# Editing a minibinder against phage tail assembly chaperone G

The target was phage tail assembly chaperone G from Lactobacillales, or possibly one domain of it. The binding site comprised a helical surface and an adjoining glycine-containing loop.

Target sequence: MAISISFKVDGKMNTFKKDDIYFSDNIRAVKHTIVQSKFYNSDDPTPEKYEEMQDDFCEMIADIFNNEFSADQFKRGLSLSSHKKAEEIFTLALGGKVKKDEKEKK

Starting minibinder, 74 residues: SSYSPMQALKAAGAKYLELRKQGKDLDDFSLDELREIFGDIFEKSDFETFENFMQAVKNLRDLLSDDEIRDFAQ

The predicted pose of the binder on its target:
């Protein structure tokens, strides 16, 4: 399943593409789910712990795209309005379904 | 209501720990047996296929100790 993501690098929109989601991507996505669980199950959810979880999300996306960009470039360049696409990539890497918008599904 | 992928993996982790109390592991079961054990969790989930769901559960098992799975699944 081909995937892509777009965000700003040095003030310019860049699009990064990947031909499919591989087994290693699934493992990486499960690792992030473990990180999420540690944060949301914590009795002491600090801003620093929240940032650690979000940093791991950005590292996961970078790993899925074979580190064609760094987690920091992604974190700095992705708009909040475009974050939904990154969440969709995470869902697909886990083996989940992305909700249809009825425009590209049969 | 349906499970998010994280909620599905939490529920699967708890079920896995029940098997571990019986001295069993996921590899002790055929795919058909795994469907009997985990099928209700899968059917509530947004995972696309049972095979994808069970692969994610196996990856969870391989990444975490039983104690860590207990904390994950709380």
């Amino acid at each position: 399943m081909a995937i892509s993501i777009s965000f700003k690098v040095d003030g310019k929109m860049n699009t990064f593409k990947k031909d499919d989601i591989y087994f290693s991507d699934n493992i990486r996505a499960v690792k992030h789910t473990i990180v999420q669980s540690k944060f949301y199950n914590s009795d002491d959810p600090t801003p620093e712990k929240y940032e650690e979880m979000q940093d791991d999300f950005c590292e996961m996306i970078a790993d899925i795209f074979n580190n064609e960009f760094s987690a920091d470039q992604f974190k700095r360049g992705l708009s909040l309005s475009s974050h939904k696409k990154a969440e969709e990539i995470f869902t697909l890497a886990l083996g989940g379904k992305v909700k249809k918008d009825e425009k590209e599904k049969k | 209501s349906s499970y998010s992928p994280m909620q599905a993996l939490k529920a699967a982790g708890a079920k896995y720990l029940e098997l571990r109390k019986q001295g069993k592991d996921l590899d002790d079961f055929s795919l058909d047996e795994l469907r009997e054990i985990f099928g209700d969790i899968f059917e509530k989930s947004d995972f696309e296929t049972f095979e994808n769901f069970m692969q994610a559960v196996k990856n969870l098992r391989d990444l975490l100790s039983d104690d860590e799975i207990r904390d994950f699944a709380q």

All structures and binding outcomes here were computed, not measured.

In the starting model, binder helix 1 lay against target T33, Q36, S37, N41 and L94. The binder loop at positions 46 to 48 ran alongside target G95 to K97. Helix 3 followed the target surface from F23 to I34, and helix 4 met it between T33 and N41. Each trial edited the working design, meaning the best binder so far, and was compared with it.

## Trial 1: F47N/F72Q

Two binder phenylalanines became polar amides. F47, in the loop, had rested on target G95, while F72, in helix 4, had covered target T33, I34 and S37. Relative to the working design, F47N/F72Q was predicted to bind far worse and was dropped. The model could not place the variant reliably. Loss of hydrophobic surface was a plausible cause, though neither edit could be blamed individually.

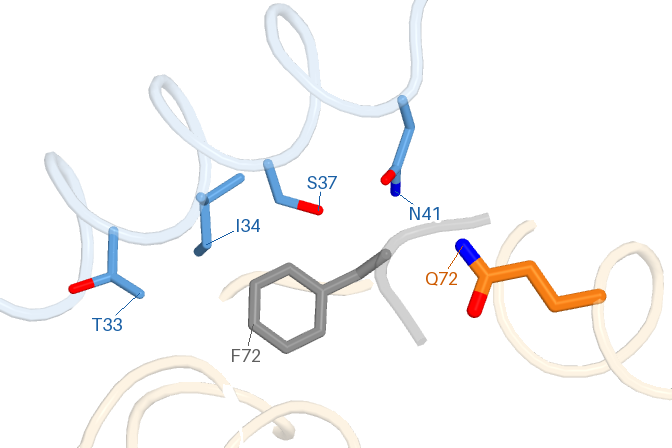
F72Q overlaid on the earlier pose near target T33, I34, S37 and N41, with the old side chain gray, the new one orange and target residues blue. Dashes in these pictures mark polar contacts in a single prediction; only those that persist from model to model count as bonds in the text.

## Trial 2: F47W/F72V

Here the binder ring on target G95 grew to tryptophan, and the ring over target T33, I34 and S37 shrank to valine. The predicted change in binding was a large decrease, so the starting design stayed. Again no dependable pose emerged. Keeping both positions hydrophobic was apparently insufficient, suggesting that shape mattered at one or both.

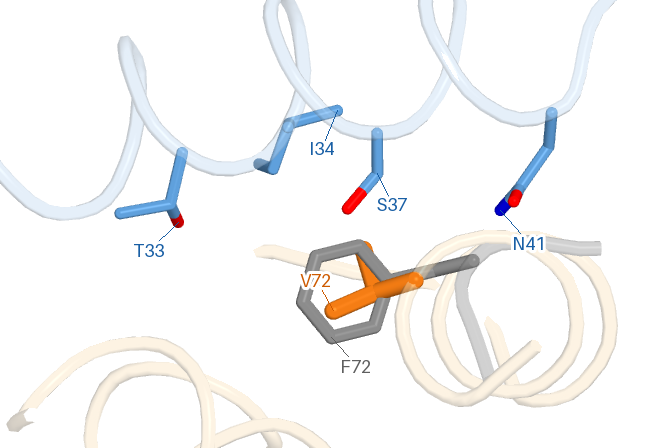
F72V beside target T33, I34, S37 and N41.

## Trial 3: S4N/M6L

Both edits fell in binder helix 1, where S4 had no persistent target contact and M6 lay across target T33, Q36 and S37. Against the target, the variant was predicted to perform better, and it became the working design. N4 still had no regular partner, and L6 packed only against target T33. Leucine is less flexible than methionine and suits a helix, but the contacts neither explained the gain nor separated the two edits.

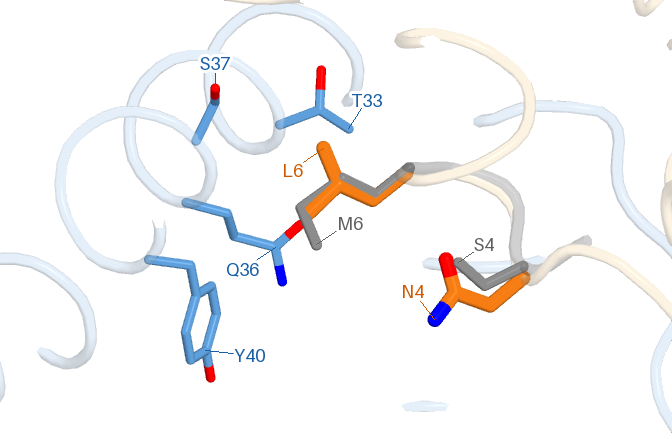
M6L and S4N with target T33, Q36, S37 and Y40.

## Trial 4: K24Y

Binder K24, a loop residue without lasting target contacts, became tyrosine. In this variant, modelled recognition of the target was poorer, and lysine was retained. The tyrosine did not engage the target either, so any cost was presumably indirect, perhaps through charge or loop conformation.

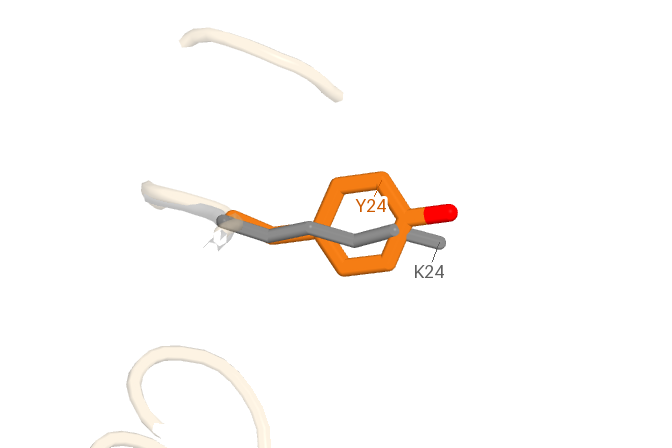
K24Y, with no target residue near enough to draw.

## Trial 5: P5I

Isoleucine replaced the helix 1 proline that sat against target L94. Relative to the working design, P5I was predicted to bind far better, and it was carried forward.

I5 still met target L94, but its neighbours changed. Binder S2 gained a hydrogen bond to target E87, packing against F90 and a backbone hydrogen bond to T91, while binder L6 and L9 eased off target T33. Proline restricts the backbone and lacks an amide hydrogen, so replacing it may have let the start of the helix settle onto the target.

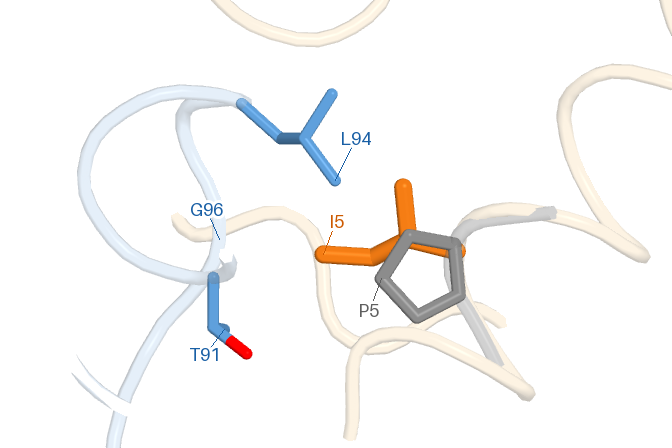
P5I near target T91, L94 and G96.

## Trial 6: D46L/Q74E

Binder D46 had paired its backbone with that of target K97, and the terminal Q74 had only grazed target N41. With leucine and glutamate in their places, computed binding decreased, and the pair was discarded. Both contacts survived, leaving the decline unexplained. Removing a negative charge near the target lysine was one possibility, but Q74E could also have contributed.

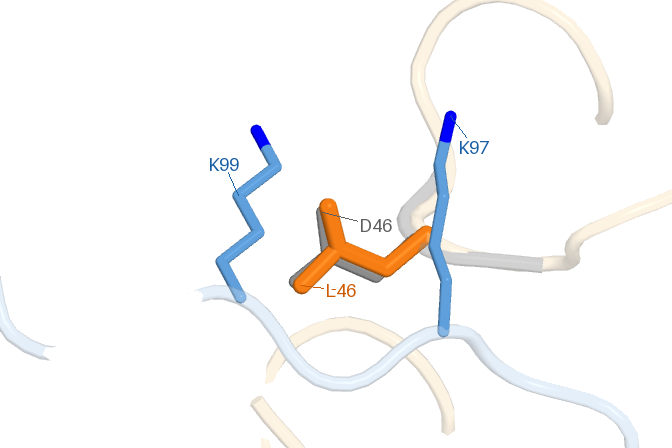
D46L alongside target K97 and K99.

## Trial 7: L6D

Binder L6, by then only brushing target T33, Q36 and Y40, became aspartate. The variant performed far worse than the working design in the prediction, so leucine stayed. D6 scarcely reached target T33, and hydrogen bonds were lost from binder S2 to target E87 and from binder K10 to target N41. A short, charged residue with low helix propensity probably disturbed the seating of helix 1.

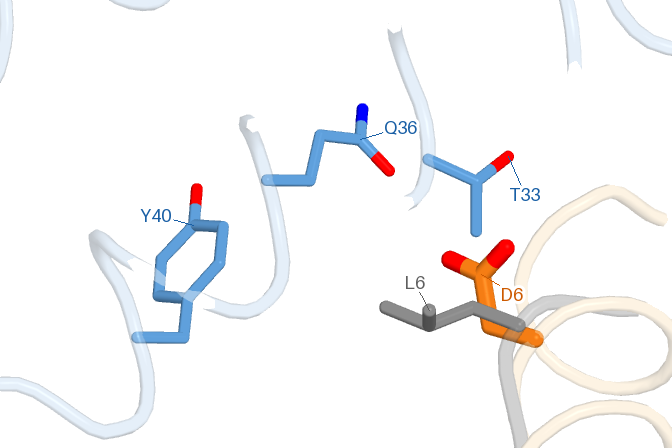
L6D facing target T33, Q36 and Y40.

## Trial 8: S2Y/E48W

Large aromatics replaced binder S2, which contacted target E87, F90 and T91, and binder E48, whose backbone bonded to target G95. Predicted recognition was far poorer, and neither edit was kept.

Y2 hydrogen-bonded to target Q36 and lay against Q36, F90 and L94, giving up the bonds to E87 and T91. W48 kept its backbone bond and added contacts with target G96 and K97. Elsewhere, binder K10 lost target N41 and binder L60 lost target V30. The added bulk seemed to make new contacts at the expense of established ones.

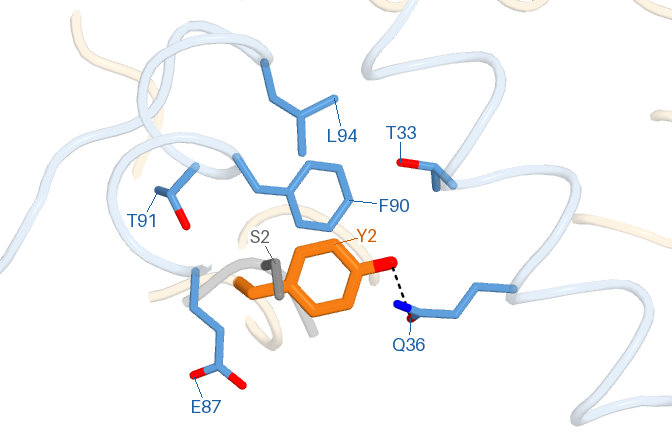
S2Y among target T33, Q36, E87, F90, T91 and L94.

## Trial 9: L64Y

Binder L64, in the loop after helix 3, had leaned on target I34 before becoming tyrosine. Relative to the working design, L64Y was expected to bind far worse and was set aside. No trustworthy pose was available to inspect. The longer, hydroxyl-bearing ring may not have fitted the hydrophobic cluster around that isoleucine.

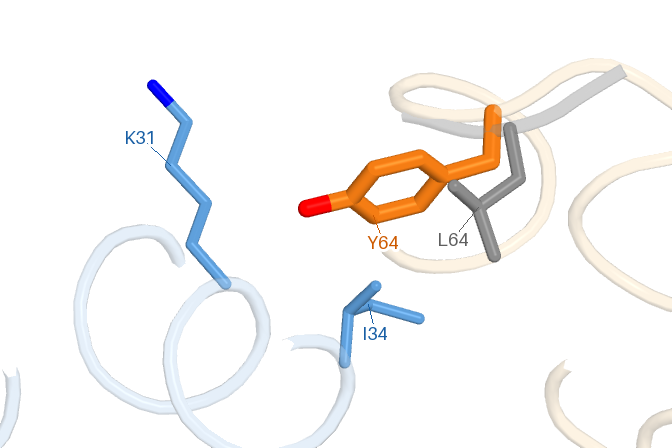
L64Y near target K31 and I34.

## Trial 10: N59Y

Tyrosine replaced binder N59, which hydrogen-bonded from helix 3 to target N26 and touched V30. Computed binding showed essentially no change, and asparagine remained. Y59 spread over target N26, I27 and V30 without the hydrogen bond, while binder F47 lost its packing with target G95 and binder L63 with target V30. Gains and losses appeared to cancel.

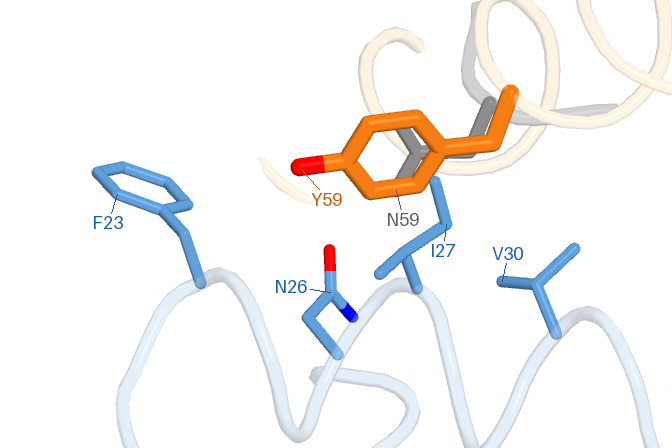
N59Y with target F23, N26, I27 and V30.

## Trial 11: K10H

Binder K10, in helix 1, had hydrogen-bonded to both target S37 and N41. With histidine there, the variant was predicted to perform worse than the working design and was not adopted. H10 held only S37. Binder L9 regained packing with target T33, but binder S2 lost its backbone bond to target T91. Histidine probably lacked the reach and flexibility to serve both polar partners.

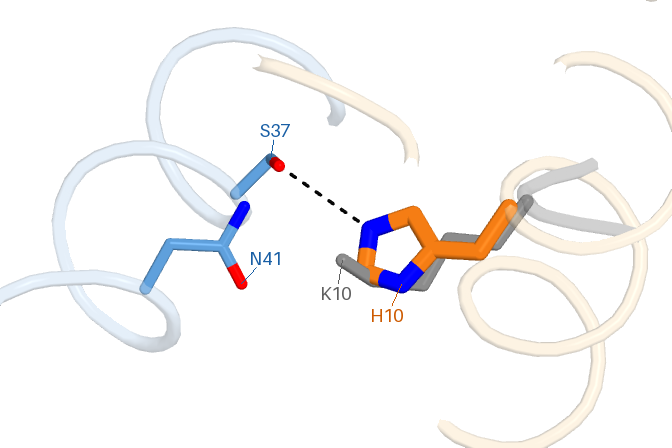
K10H opposite target S37 and N41.

## Trial 12: L9Q/E48R

Binder L9, lightly touching target T33, became glutamine, and binder E48, backbone-bonded to target G95, became arginine. Recognition in the model was far poorer, and both edits were dropped.

Q9 packed against and hydrogen-bonded to target T33. R48 kept its backbone bond, lay against target G95 and bonded to the backbones of target L92 and G96, while binder F47 lost its packing on G95. A polar group in a hydrophobic position, or the charge reversal near target K97, could have outweighed the extra bonds.

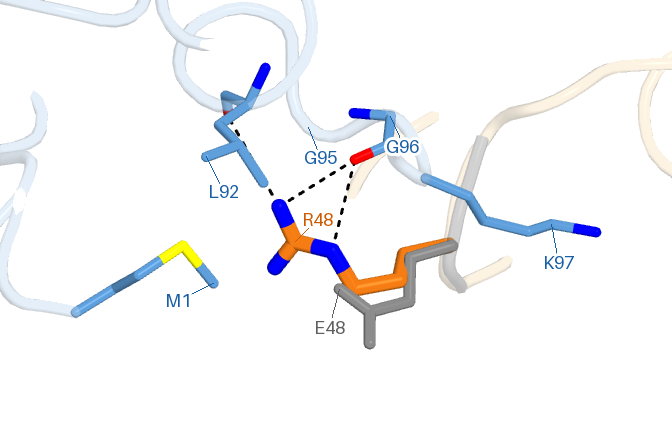
E48R with target M1, L92, G95, G96 and K97.

## Trial 13: F47Y

This edit added just a hydroxyl to binder F47, the ring resting on target G95. Relative to the working design, F47Y was predicted to bind far worse, so phenylalanine stayed. As with the earlier variants at this position, the complex could not be modelled with confidence, but this time there was no second edit. The ring probably occupied a snug, nonpolar space.

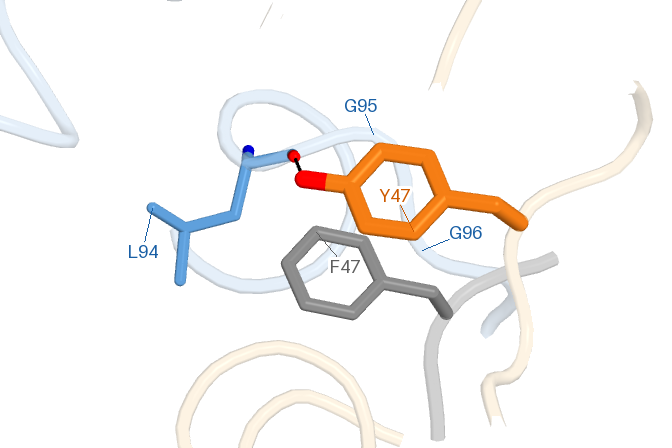
F47Y beside target L94, G95 and G96.

## Trial 14: V57F

Binder V57, in helix 3, had no sustained target contact and was enlarged to phenylalanine. Predicted binding increased, and V57F joined the working design. F57 likewise had no steady target partner. Binder N59 shifted its packing from target V30 to I27, and binder L63 came off V30. Better filling of the binder's interior may have adjusted helix 3, although the contacts alone did not establish that.

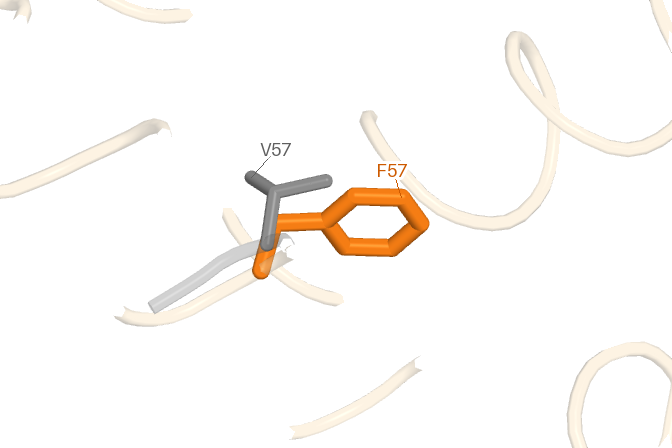
V57F, with no target residue within drawing range.

## Trial 15: E48Y

Binder E48, whose backbone paired with target G95, became tyrosine. Against the target, this variant was computed to perform on par with the working design, which kept glutamate. Y48 preserved the backbone bond and added packing against target K97. Neither the negative charge nor the extra ring contact seemed decisive here.

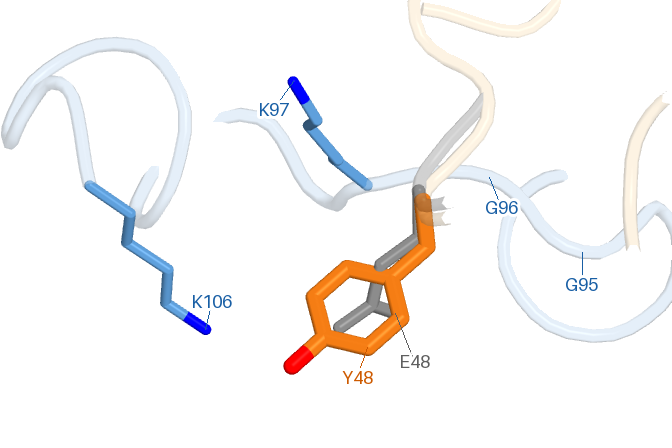
E48Y near target G95, G96, K97 and K106.

## Trial 16: D46Y/A56I

Binder D46, backbone-bonded to target K97, became tyrosine, while A56 in helix 3, which skimmed target N26, V30 and L94, became isoleucine. Predicted recognition was far poorer, and the variant was rejected.

I56 packed against all three neighbours, but Y46 lost the backbone bond and only grazed the target. Binder N52 lost its contacts with target G95, and binder K10 its bond to target S37. Either larger side chain might have pushed the surfaces apart.

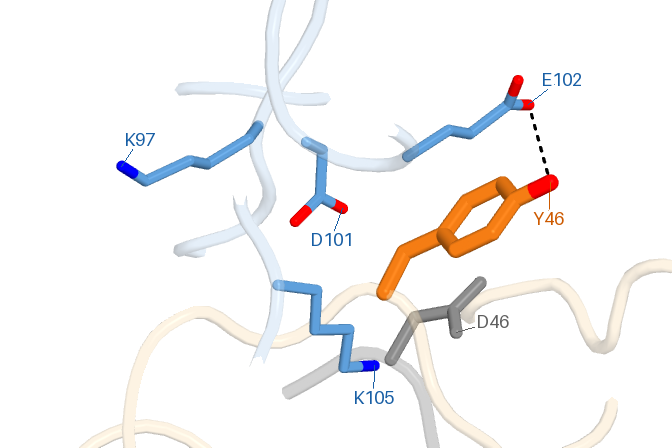
D46Y with target K97, D101, E102 and K105.

## Trial 17: D46P/L60A

Proline replaced binder D46 beside target K97, and alanine replaced L60, which packed from helix 3 onto target V30 and I34. Relative to the working design, the pair was expected to bind worse and was not retained.

P46 kept the backbone bond, presumably through its carbonyl, whereas A60 hardly reached V30. Binder E48 and N59 gained packing on target K97 and V30 respectively, but binder S2 lost target E87, F90 and T91. The missing leucine was a plausible cause, though the proline's effect was not isolated.

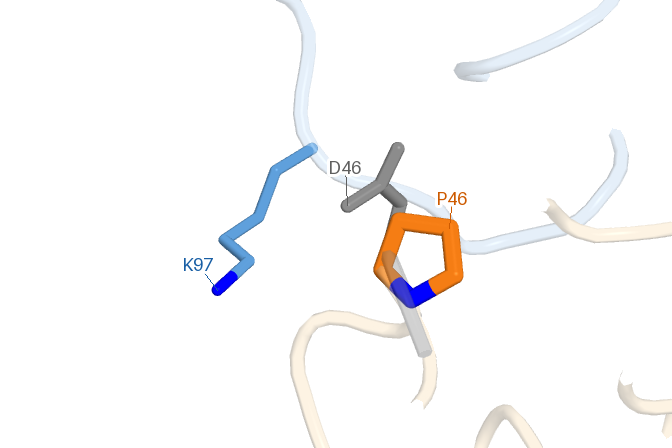
D46P next to target K97.

## Trial 18: N59W

Binder N59, now hydrogen-bonded to target N26 and resting on I27, became tryptophan. Computed binding was about unchanged, and the working design stood. W59 kept a hydrogen bond to N26 and covered target N26, I27 and V30. As with tyrosine, the position seemed to have room for a ring without profiting from it.

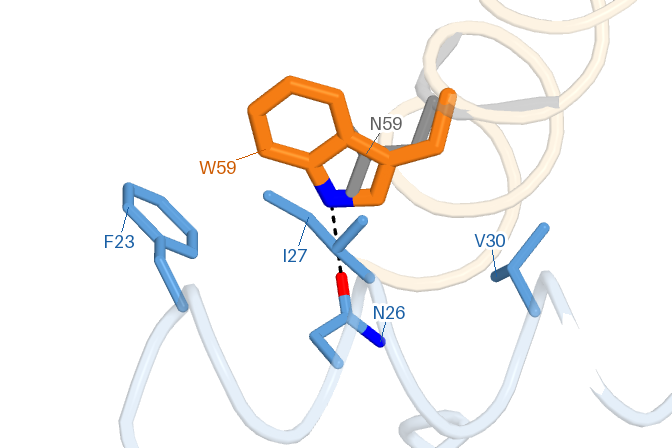
N59W against target F23, N26, I27 and V30.

## The final design: S4N/P5I/M6L/V57F

The best design came from trial 14 and combined the edits of trials 3, 5 and 14. It was predicted to bind far better than the start, with a confidently modelled interface.

Final sequence: SSYNILQALKAAGAKYLELRKQGKDLDDFSLDELREIFGDIFEKSDFETFENFMQAFKNLRDLLSDDEIRDFAQ

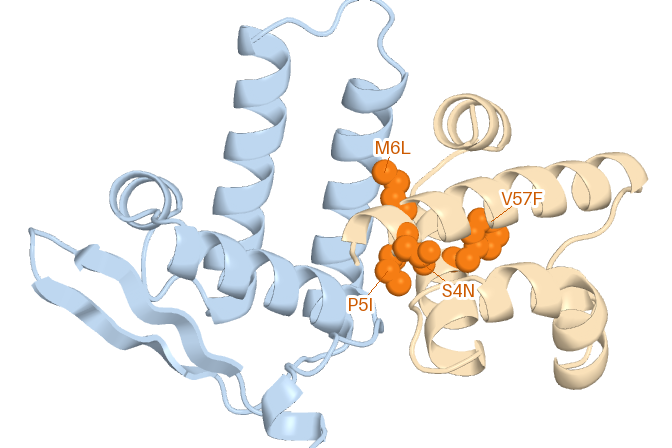
The final complex, with the target pale blue, the binder pale orange and the side chains changed by S4N/P5I/M6L/V57F as orange spheres.

## What this target wants from a binder

In binder helix 1, the predictions favored isoleucine over proline at position 5, against target L94, with a small polar S2 reaching target E87, F90 and T91. Leucines at 6 and 9 covered target T33 in the final model, and the long donor K10 bridged target S37 and N41.

The hydrophobic patch around target V30 and I34 was met by binder L60, L63, L64 and F72. Along target G95 to K97, the favored arrangement used backbone hydrogen bonds from binder positions 46 and 48, with phenylalanine at 47 and N52 also holding G95. Phenylalanine was preferred to valine at binder position 57, apparently indirectly, while tyrosine at 48 and aromatics at 59 were merely tolerated.

The predictions argued against aspartate at binder position 6, histidine at 10, and tyrosine at 24, 47 or 64. Paired edits also cautioned, less specifically, against replacing F72, enlarging S2 or A56, making L9 polar or trimming L60. Extra local contacts were generally not favored when they came with the loss of established hydrogen bonds and packing.